# Fitting a minibinder to a helix-turn-helix protein

How does a small protein grip a surface where greasy side chains sit right beside charged ones? Covering nonpolar atoms is generally favorable, but covering a polar group costs it its water unless the binder supplies a partner. A helix-turn-helix domain-containing protein from Acidimicrobiia poses this problem to an 85-residue minibinder. All structures and binding effects here are computed, not measured, and may be mistaken.

Target sequence: MRLLSVPEAAEHLSVSPRRVRQMLVDGTLEGHRVGRGWAIEDLAIRAAAARRRPAHRPWTARSAWSVLAMADGMEPRCNSYERSRAARRLAVGLPNLLDRLGSRAQRLTFYAHPATRDRIAVQPGVVRTAASASPEHGLGIVGSGPLDAYLKRGDLQAIRDAFVLEERSERANIVLRVVDDHLWPFPDGAVAAPPAVVAVDLLESEDERSRRAGAELLQHL

Starting binder: SEAIRLLFRLFSLMDEYIRVAKARRRGRASAADEREAEREVVRLARELARRGALTERRLDGLRTIFGGTPEGRYIVEQVRRAARQ

In silico complex, binder last:
């Protein structure tokens, strides 16, 4: 684990050291207090950079899923050329690729009546991720936040209608991450996403506790 | 929308019916309490049906949400019957 100083983090993020300290104090950047200063993990800086201003154009969803499947020790759904490219990309290290993965799914937010939310979580084809996958990955974060799950695009309207999902930016209690059917990366019967996917989803969270859990999970891969 | 708010209210009334029906089996509620809870569900289901808000997909959804108990299966069937009338 590599630790950086405030001036070093400021250089990587292209902001002033004062702005880095502000981010550390308000929780938008994860750090460790060391005496009167700060120590910041390299992964936290890379994740913050990816959230703030991606340095690169994101890969196609197909390319992102190929790398993520390989990171989780699964066979990517791709030809041999795409497999070789995914292997070379993963060799760079997943922490260095965070700004490439953003186009893997369309993130939509909804409100569902409380009686229905847990029933949605157990529907066939709903694959929990981020904080919602905490039990499967031992994340130790409280699951009081929104349901966060992957769903095929072809199943979206049926779920919205059957469970009466209302689009909302305020008081949303469901996040659905929509993937085109032909790119669906999870095996039949999956109920939770595998560790590399969960870690990346957590690192993109606005919740500091989730981001810390994602960083820890990623380091154990 | 108004239909979605009424659907959310229907979900809440169905939850309440199930709770009252289970309480009745334990001697903690009366038959009259259960009948009143059922009437509230049926009244709202009829209103939603008149608005076209209880599609077959939504009725199937109610079975999924509430159909894991006998009390839930019963009240889902009453909603279906009310929707056809």
């Amino acid at each position: 684990m590599r630790l950086l100083s405030v001036p070093e983090a400021a250089e990587h993020l292209s902001v002033s050291p004062r702005r880095v300290r502000q981010m550390l104090v308000d929780g938008t950047l994860e750090g460790h207090r060391v005496g009167r200063g700060w120590a910041i993990e390299d992964l936290a800086i890379r994740a913050a950079a990816a959230r703030r201003r991606p340095a690169h154009r994101p890969w196609t969803a197909r390319s992102a899923w190929s790398v993520l499947a390989m990171a989780d020790g699964m066979e990517p759904r791709c030809n041999s050329y795409e497999r070789s490219r995914a292997a070379r990309r993963l060799a760079v290290g997943l922490p260095n690729l965070l700004d490439r993965l953003g186009s893997r799914a369309q993130r939509l937010t909804f409100y569902a009546h409380p009686a229905t939310r847990d029933r949605i979580a157990v529907q066939p084809g709903v694959v929990r991720t981020a904080a919602s996958a905490s039990p499967e990955h031992g994340l130790g974060i409280v699951g009081s936040g929104p349901l966060d799950a992957y769903l095929k695009r072809g199943d979206l309207q049926a779920i919205r209608d059957a469970f009466v999902l209302e689009e909302r930016s305020e008081r949303a209690n469901i996040v659905l991450r929509v993937v085109d059917d032909h790119l669906w990366p999870f095996p039949d019967g999956a109920v939770a996403a595998p560790p590399a996917v969960v870690a990346v989803d957590l690192l993109e969270s606005e919740d500091e506790r989730s981001r810390r859990a994602g960083a820890e999970l990623l380091q154990h891969l | 929308s108004e239909a979605i708010r009424l659907l959310f209210r229907l979900f809440s009334l169905m939850d309440e019916y199930i709770r009252v029906a289970k309480a009745r089996r334990r001697g903690r509620a009366s038959a009259a309490d259960e009948r009143e809870a059922e009437r509230e569900v049926v009244r709202l289901a009829r209103e939603l049906a008149r608005r076209g808000a209880l599609t077959e997909r939504r009725l199937d959804g109610l079975r999924t949400i509430f159909g894991g108990t006998p009390e839930g299966r019963y009240i889902v069937e009453q909603v279906r019957r009310a929707a056809r009338q």

The target's site combines helical residues (A115, T116, R119, A158, D161, A162, F163) with loop residues (Y111, H113, Q123, V164, L165, E166). Below, residues numbered above 100 are the target's, and the rest are the binder's. Each design is compared with the reference, the best design so far.

## The patch around A115 and H113

Following a swap of I to Q at position 65, the complex shows severely impaired predicted binding. In the starting binder, I65 on helix 3 rests against A115, T116 and F163. With glutamine, the model cannot place the binder reliably. A long, flexible amide probably suits this largely nonpolar patch poorly.

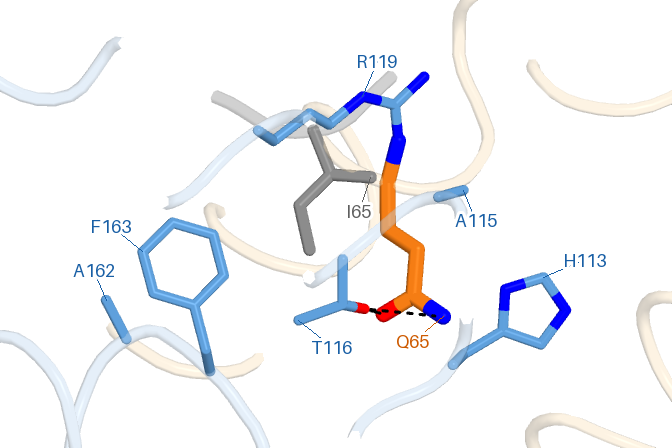
I to Q at position 65 near A115, T116 and F163, with the old side chain in gray, the new one in orange and target residues in blue. In every panel, a dashed line is a polar contact in that particular model; a bond that most other predictions lack is treated as absent in the text.

Relative to the reference, I to V at position 4, D to N at 15 and G to M at 61 make a much poorer predicted binder. I4 lies against V164 and E166, D15 grazes H113 and A115, and G61 skims A162 and F163. Methionine might crowd the space left by glycine, but with no dependable structure the three effects cannot be separated.

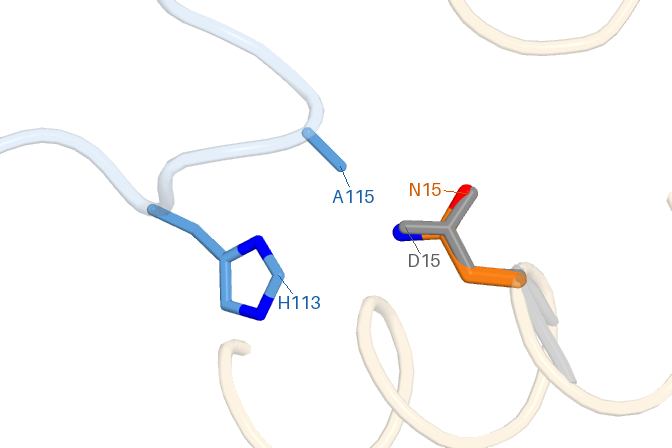
D to N at position 15 near H113 and A115, overlaid on the earlier design's pose.

With F to R at position 11, T to M at 64 and F to H at 66, the binder is predicted to fall far short of the reference. F11 covers H113, T116 and V164, while F66 touches A115. T64 meets F163 and makes a backbone hydrogen bond with R119. The variant has no clear placement. Trading two nonpolar rings for polar groups is a plausible cause, though the swap at 64 may contribute.

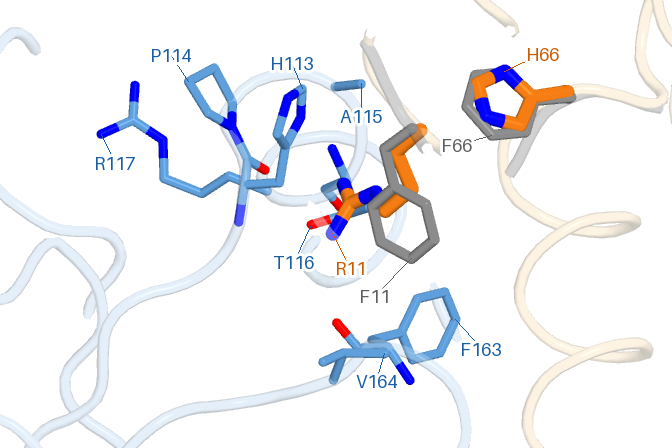
F to R at position 11 and F to H at 66 near H113, A115, T116 and V164, overlaid on the earlier design's pose.

After I to S at position 4, F to Y at 11 and F to Q at 66, computed binding is again far weaker, and the binder's position is uncertain. Each swap adds polarity where a hydrophobic side chain touches the target. Together they may weaken the cover over V164 and A115.

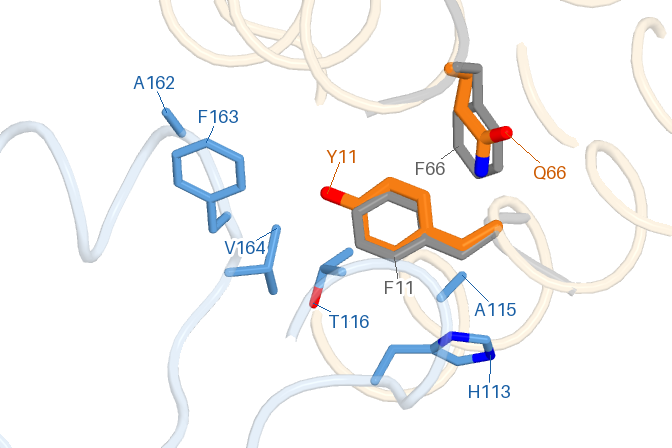
F to Y at position 11 and F to Q at 66 near H113, A115 and V164, overlaid on the earlier design's pose.

Swapping I to T at position 65 makes a better predicted binder. Threonine keeps the contacts with A115 and T116, leaves F163 and picks up R119. Like isoleucine, and unlike glutamine, it branches close to the backbone. That compact shape, with a hydroxyl, may suit the border between a nonpolar patch and an arginine. This design becomes the reference.

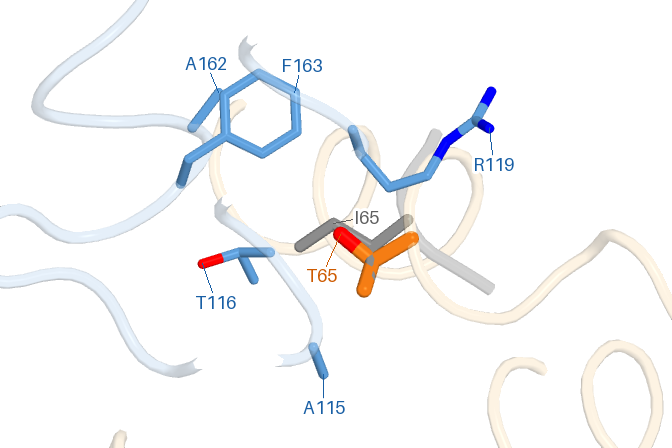
I to T at position 65 beside A115, T116, R119 and F163.

## Helix 1 along the target's loops

With L to M at position 7, S to N at 12 and D to H at 15, the binder is expected to underperform the reference badly. L7 touches V164, S12 hydrogen-bonds to H113, and D15 sits at that histidine's edge. Two larger side chains might crowd H113, but the model offers no trustworthy arrangement to check.

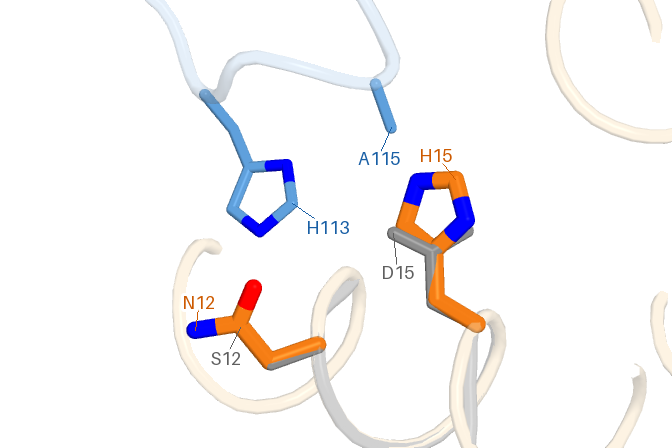
D to H at position 15 and S to N at 12 near H113 and A115, overlaid on the earlier design's pose.

Following F to L at position 11, predicted binding is about unchanged. Leucine still touches H113 and V164 but loses T116. Nearby, F8 gains A112 and D15 settles against H113, while F8 and S12 lose their hold on H113 and I4 leaves V164. A nonpolar side chain without a ring seems sufficient here. The reference keeps F11.

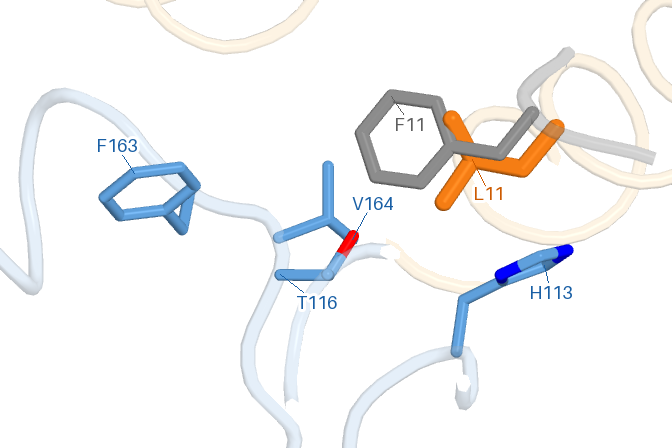
F to L at position 11 beside H113, T116 and V164.

On its own, D to Q at position 15 makes a far poorer predicted binder, one the model cannot dock with confidence. D15 only brushes H113 and A115, so its contacts do not explain the drop. Its negative charge may matter, since the earlier variants with N and H also lack it.

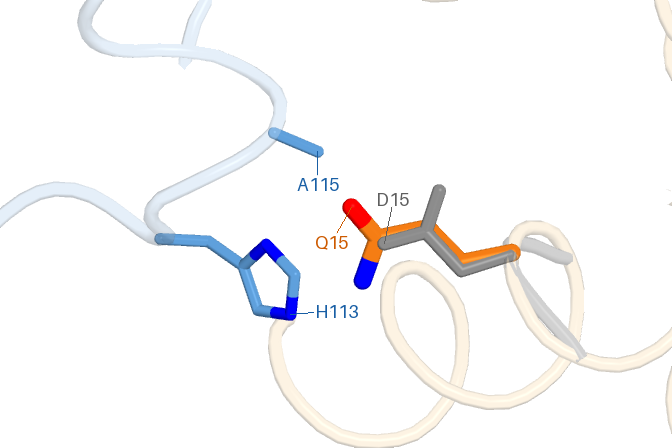
D to Q at position 15 near H113 and A115, overlaid on the earlier design's pose.

With F to Y at position 8, the binder roughly matches the reference in the prediction. The ring stays against Y111, H113 and V164, and tyrosine adds hydrogen bonds to the backbone of Y111 and V164. Its contact with E166 goes, as does that of T65 with R119. The new bonds may merely offset those losses and the cost of taking a hydroxyl out of water. F8 stays for now.

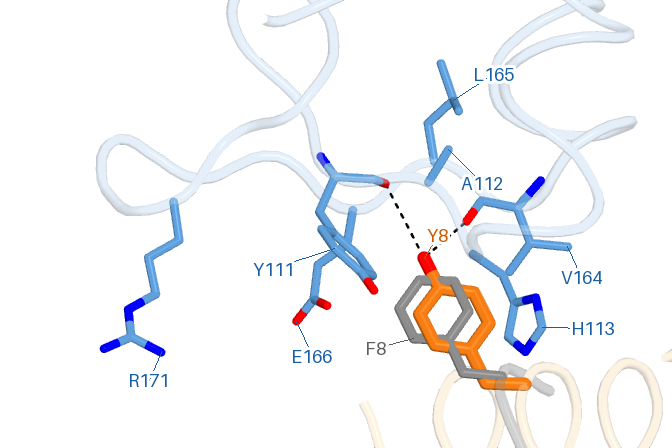
F to Y at position 8 among Y111, H113, V164 and E166.

## The stretch from A158 to V164

Following R to F at position 57, computed binding is greatly impaired. R57 on helix 3 lies along A158, D161 and A162 and forms a salt bridge with D161. Phenylalanine offers nonpolar surface but cannot pair with the acid, which likely explains why no reliable complex emerges.

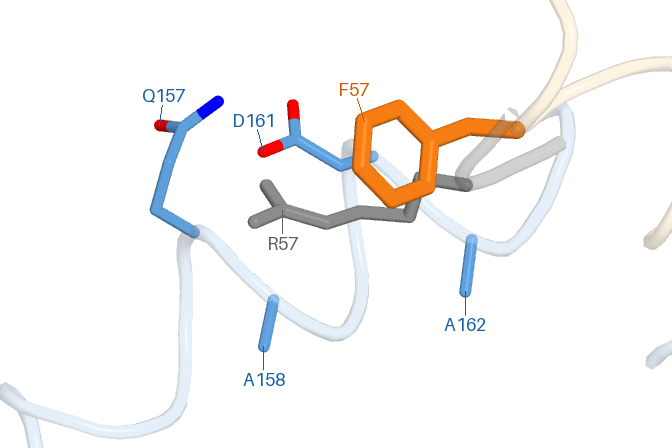
R to F at position 57 near A158, D161 and A162.

Together, I to M at position 4, S to N at 12 and R to Y at 58 make a much poorer predicted binder, with no settled placement. In the reference, I4 and R58 both touch V164, R58 hydrogen-bonds to the backbone of D161, and S12 bonds to H113. Removing a positive charge beside D161 could hurt, but so could either other swap.

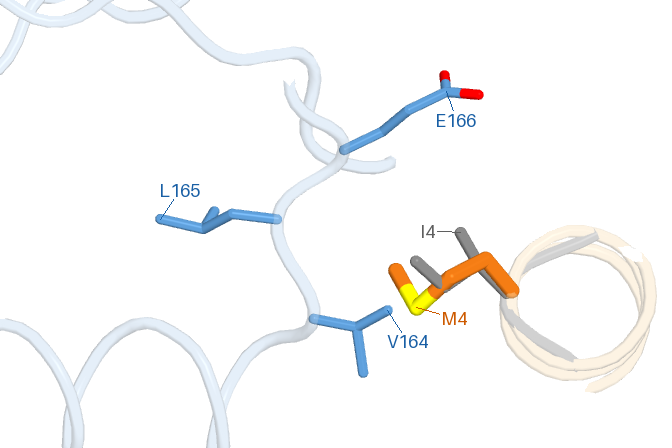
I to M at position 4 near V164, L165 and E166, overlaid on the earlier design's pose.

With F to A at position 8, F to S at 11 and T to S at 65, the binder is predicted to trail the reference by a wide margin. The rings that cover H113 and V164 are gone, along with a methyl group near A115 and T116. The binding geometry becomes uncertain, probably because the smaller side chains leave too much space unfilled.

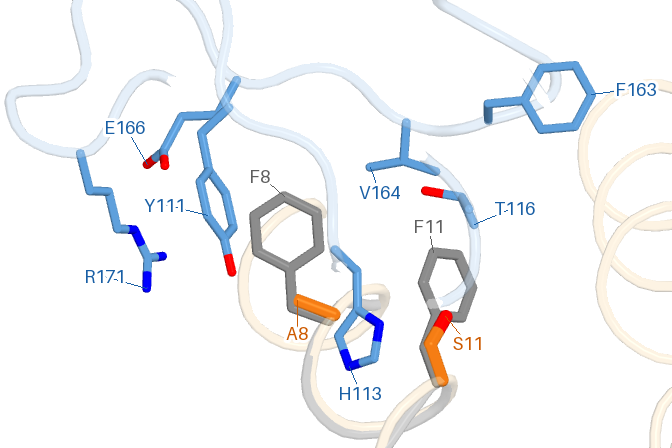
F to A at position 8 and F to S at 11 near Y111, H113, T116 and V164, overlaid on the earlier design's pose.

After F to H at position 8, E to R at 40 and G to A at 61, the complex shows improved predicted binding. H8 keeps a ring against Y111, H113 and V164, gives up E166 and hydrogen-bonds to the backbone of V164. A61 rests on A162 and F163, which glycine hardly reaches, and alanine also generally favors a helix. R58 gains a salt bridge with D161 and lies against D161 and A162, while T64 leaves F163.

Position 40, on helix 2, makes no lasting target contact with either side chain. No swap can take the credit alone, and all three pass into the new reference.

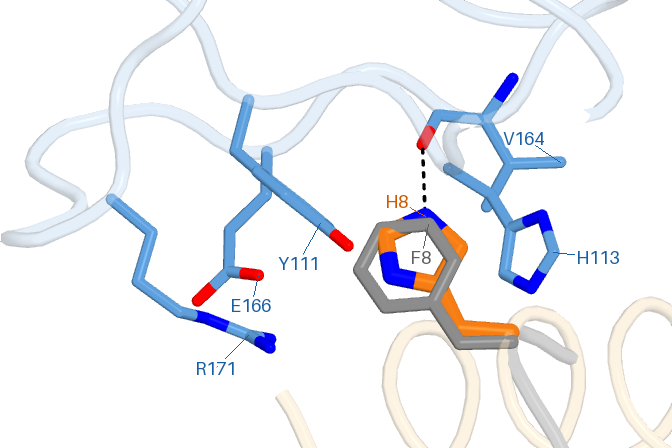
F to H at position 8 among Y111, H113, V164 and E166.

## Around H113 and out to R119

Relative to this reference, F to L at position 11 gives an equivalent predicted binder. This time leucine keeps H113 and T116 and loses V164. In both settings it seems to span less of the patch than phenylalanine, at little cost. F11 remains.

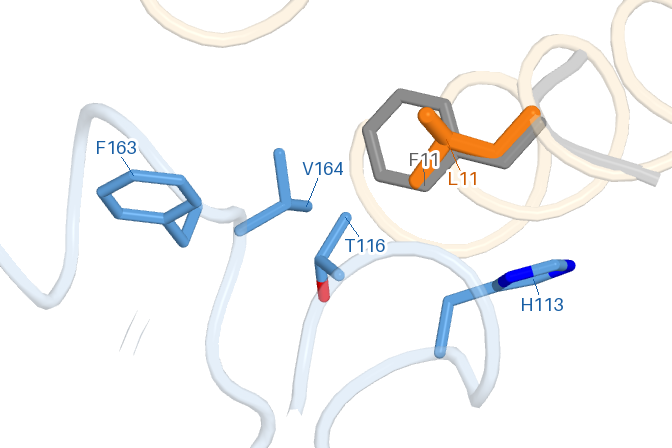
F to L at position 11 near H113, T116, F163 and V164.

With L to M at position 7, F to L at 11 and A to V at 82, the binder is expected to match the reference. M7 touches V164 as leucine does, L11 again meets H113 and T116, and position 82 stays off the interface. R58 loses its packing against D161. Methionine's acceptance here suggests that the earlier drop with M7 owed more to the swaps at 12 or 15. None of these swaps is kept.

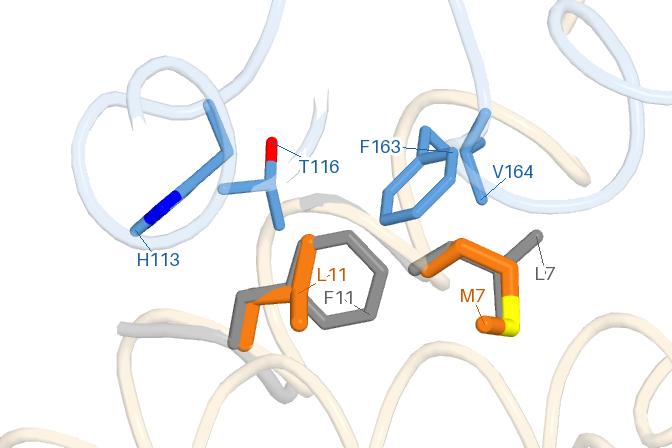
F to L at position 11 and L to M at 7 near H113, T116 and V164.

Following H to N at position 8, modelled binding is much weaker. Asparagine still touches Y111 and finds a hydrogen bond to E166, but loses H113 and V164, including the backbone bond. S12 loses its bonds to H113 and R57 leaves A158, although D15 gains contact with H113. Since F, Y and H all serve here, a flat ring appears to matter more than hydrogen bonding alone.

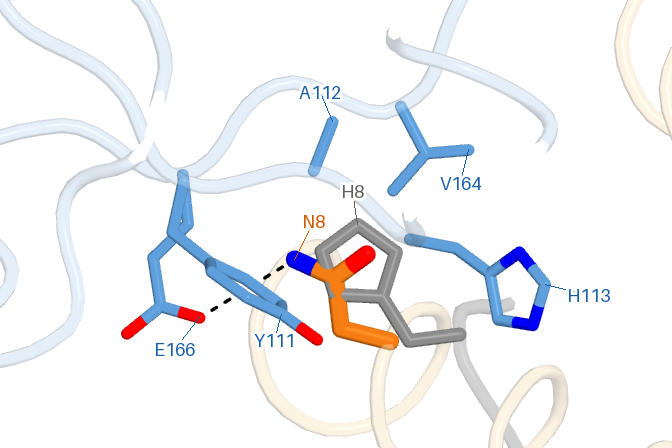
H to N at position 8 among Y111, H113, V164 and E166.

Swapping E to L at position 2, T to I at 64 and T to S at 69 yields a predicted equal of the reference. Positions 2 and 69 have no steady hold on the target before or after. T64 rests on R119, whereas I64 only grazes R119 and Q123, and S12 loses a backbone hydrogen bond with H113. These contacts seem dispensable here, and the reference stands.

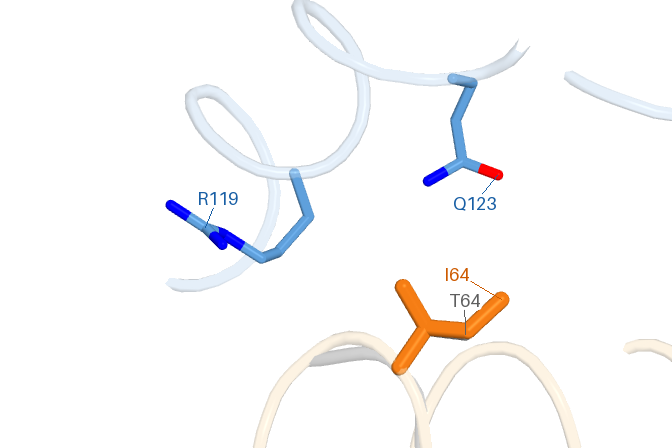
T to I at position 64 beside R119 and Q123.

## What this target wants

The best design carries H8, R40, A61 and T65. It is predicted to bind far better than the starting binder, with a confidently modelled interface.

Final binder: SEAIRLLHRLFSLMDEYIRVAKARRRGRASAADEREAERRVVRLARELARRGALTERRLDALRTTFGGTPEGRYIVEQVRRAARQ

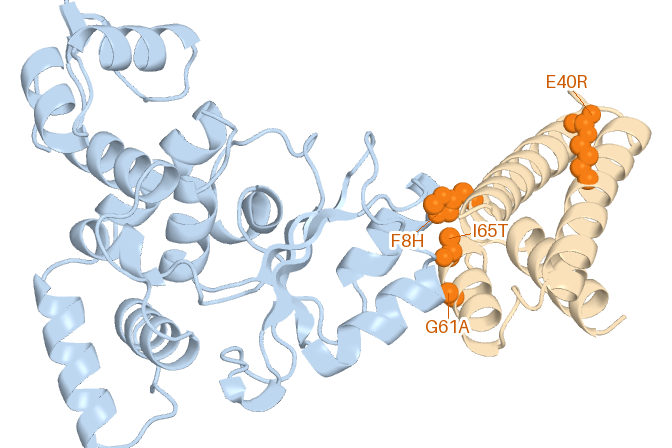
The whole final complex, with the target in pale blue, the binder in pale orange and side chains that differ from the start as orange spheres.

On helix 1, the predictions favor a ring at position 8 against Y111, H113 and V164, and a sizeable nonpolar side chain, F or L, at 11. I4 and either L or M at 7 add cover over V164. S12 bonds to H113, and D15 is worth keeping despite its light contact.

On helix 3, they favor arginine at 57 to pair with D161, and a compact, branched residue at 65, with threonine ahead of isoleucine. The best design also has R58 at D161, a small alanine at 61 against A162 and F163, and F66 on A115, though none is tested alone. Position 64 appears to accept T or I.

The clearest things to avoid, each sharply lowering predicted binding by itself, are asparagine at 8, glutamine at 15 or 65, and phenylalanine at 57. Combinations that shrink the hydrophobic contacts or make them more polar also fare poorly.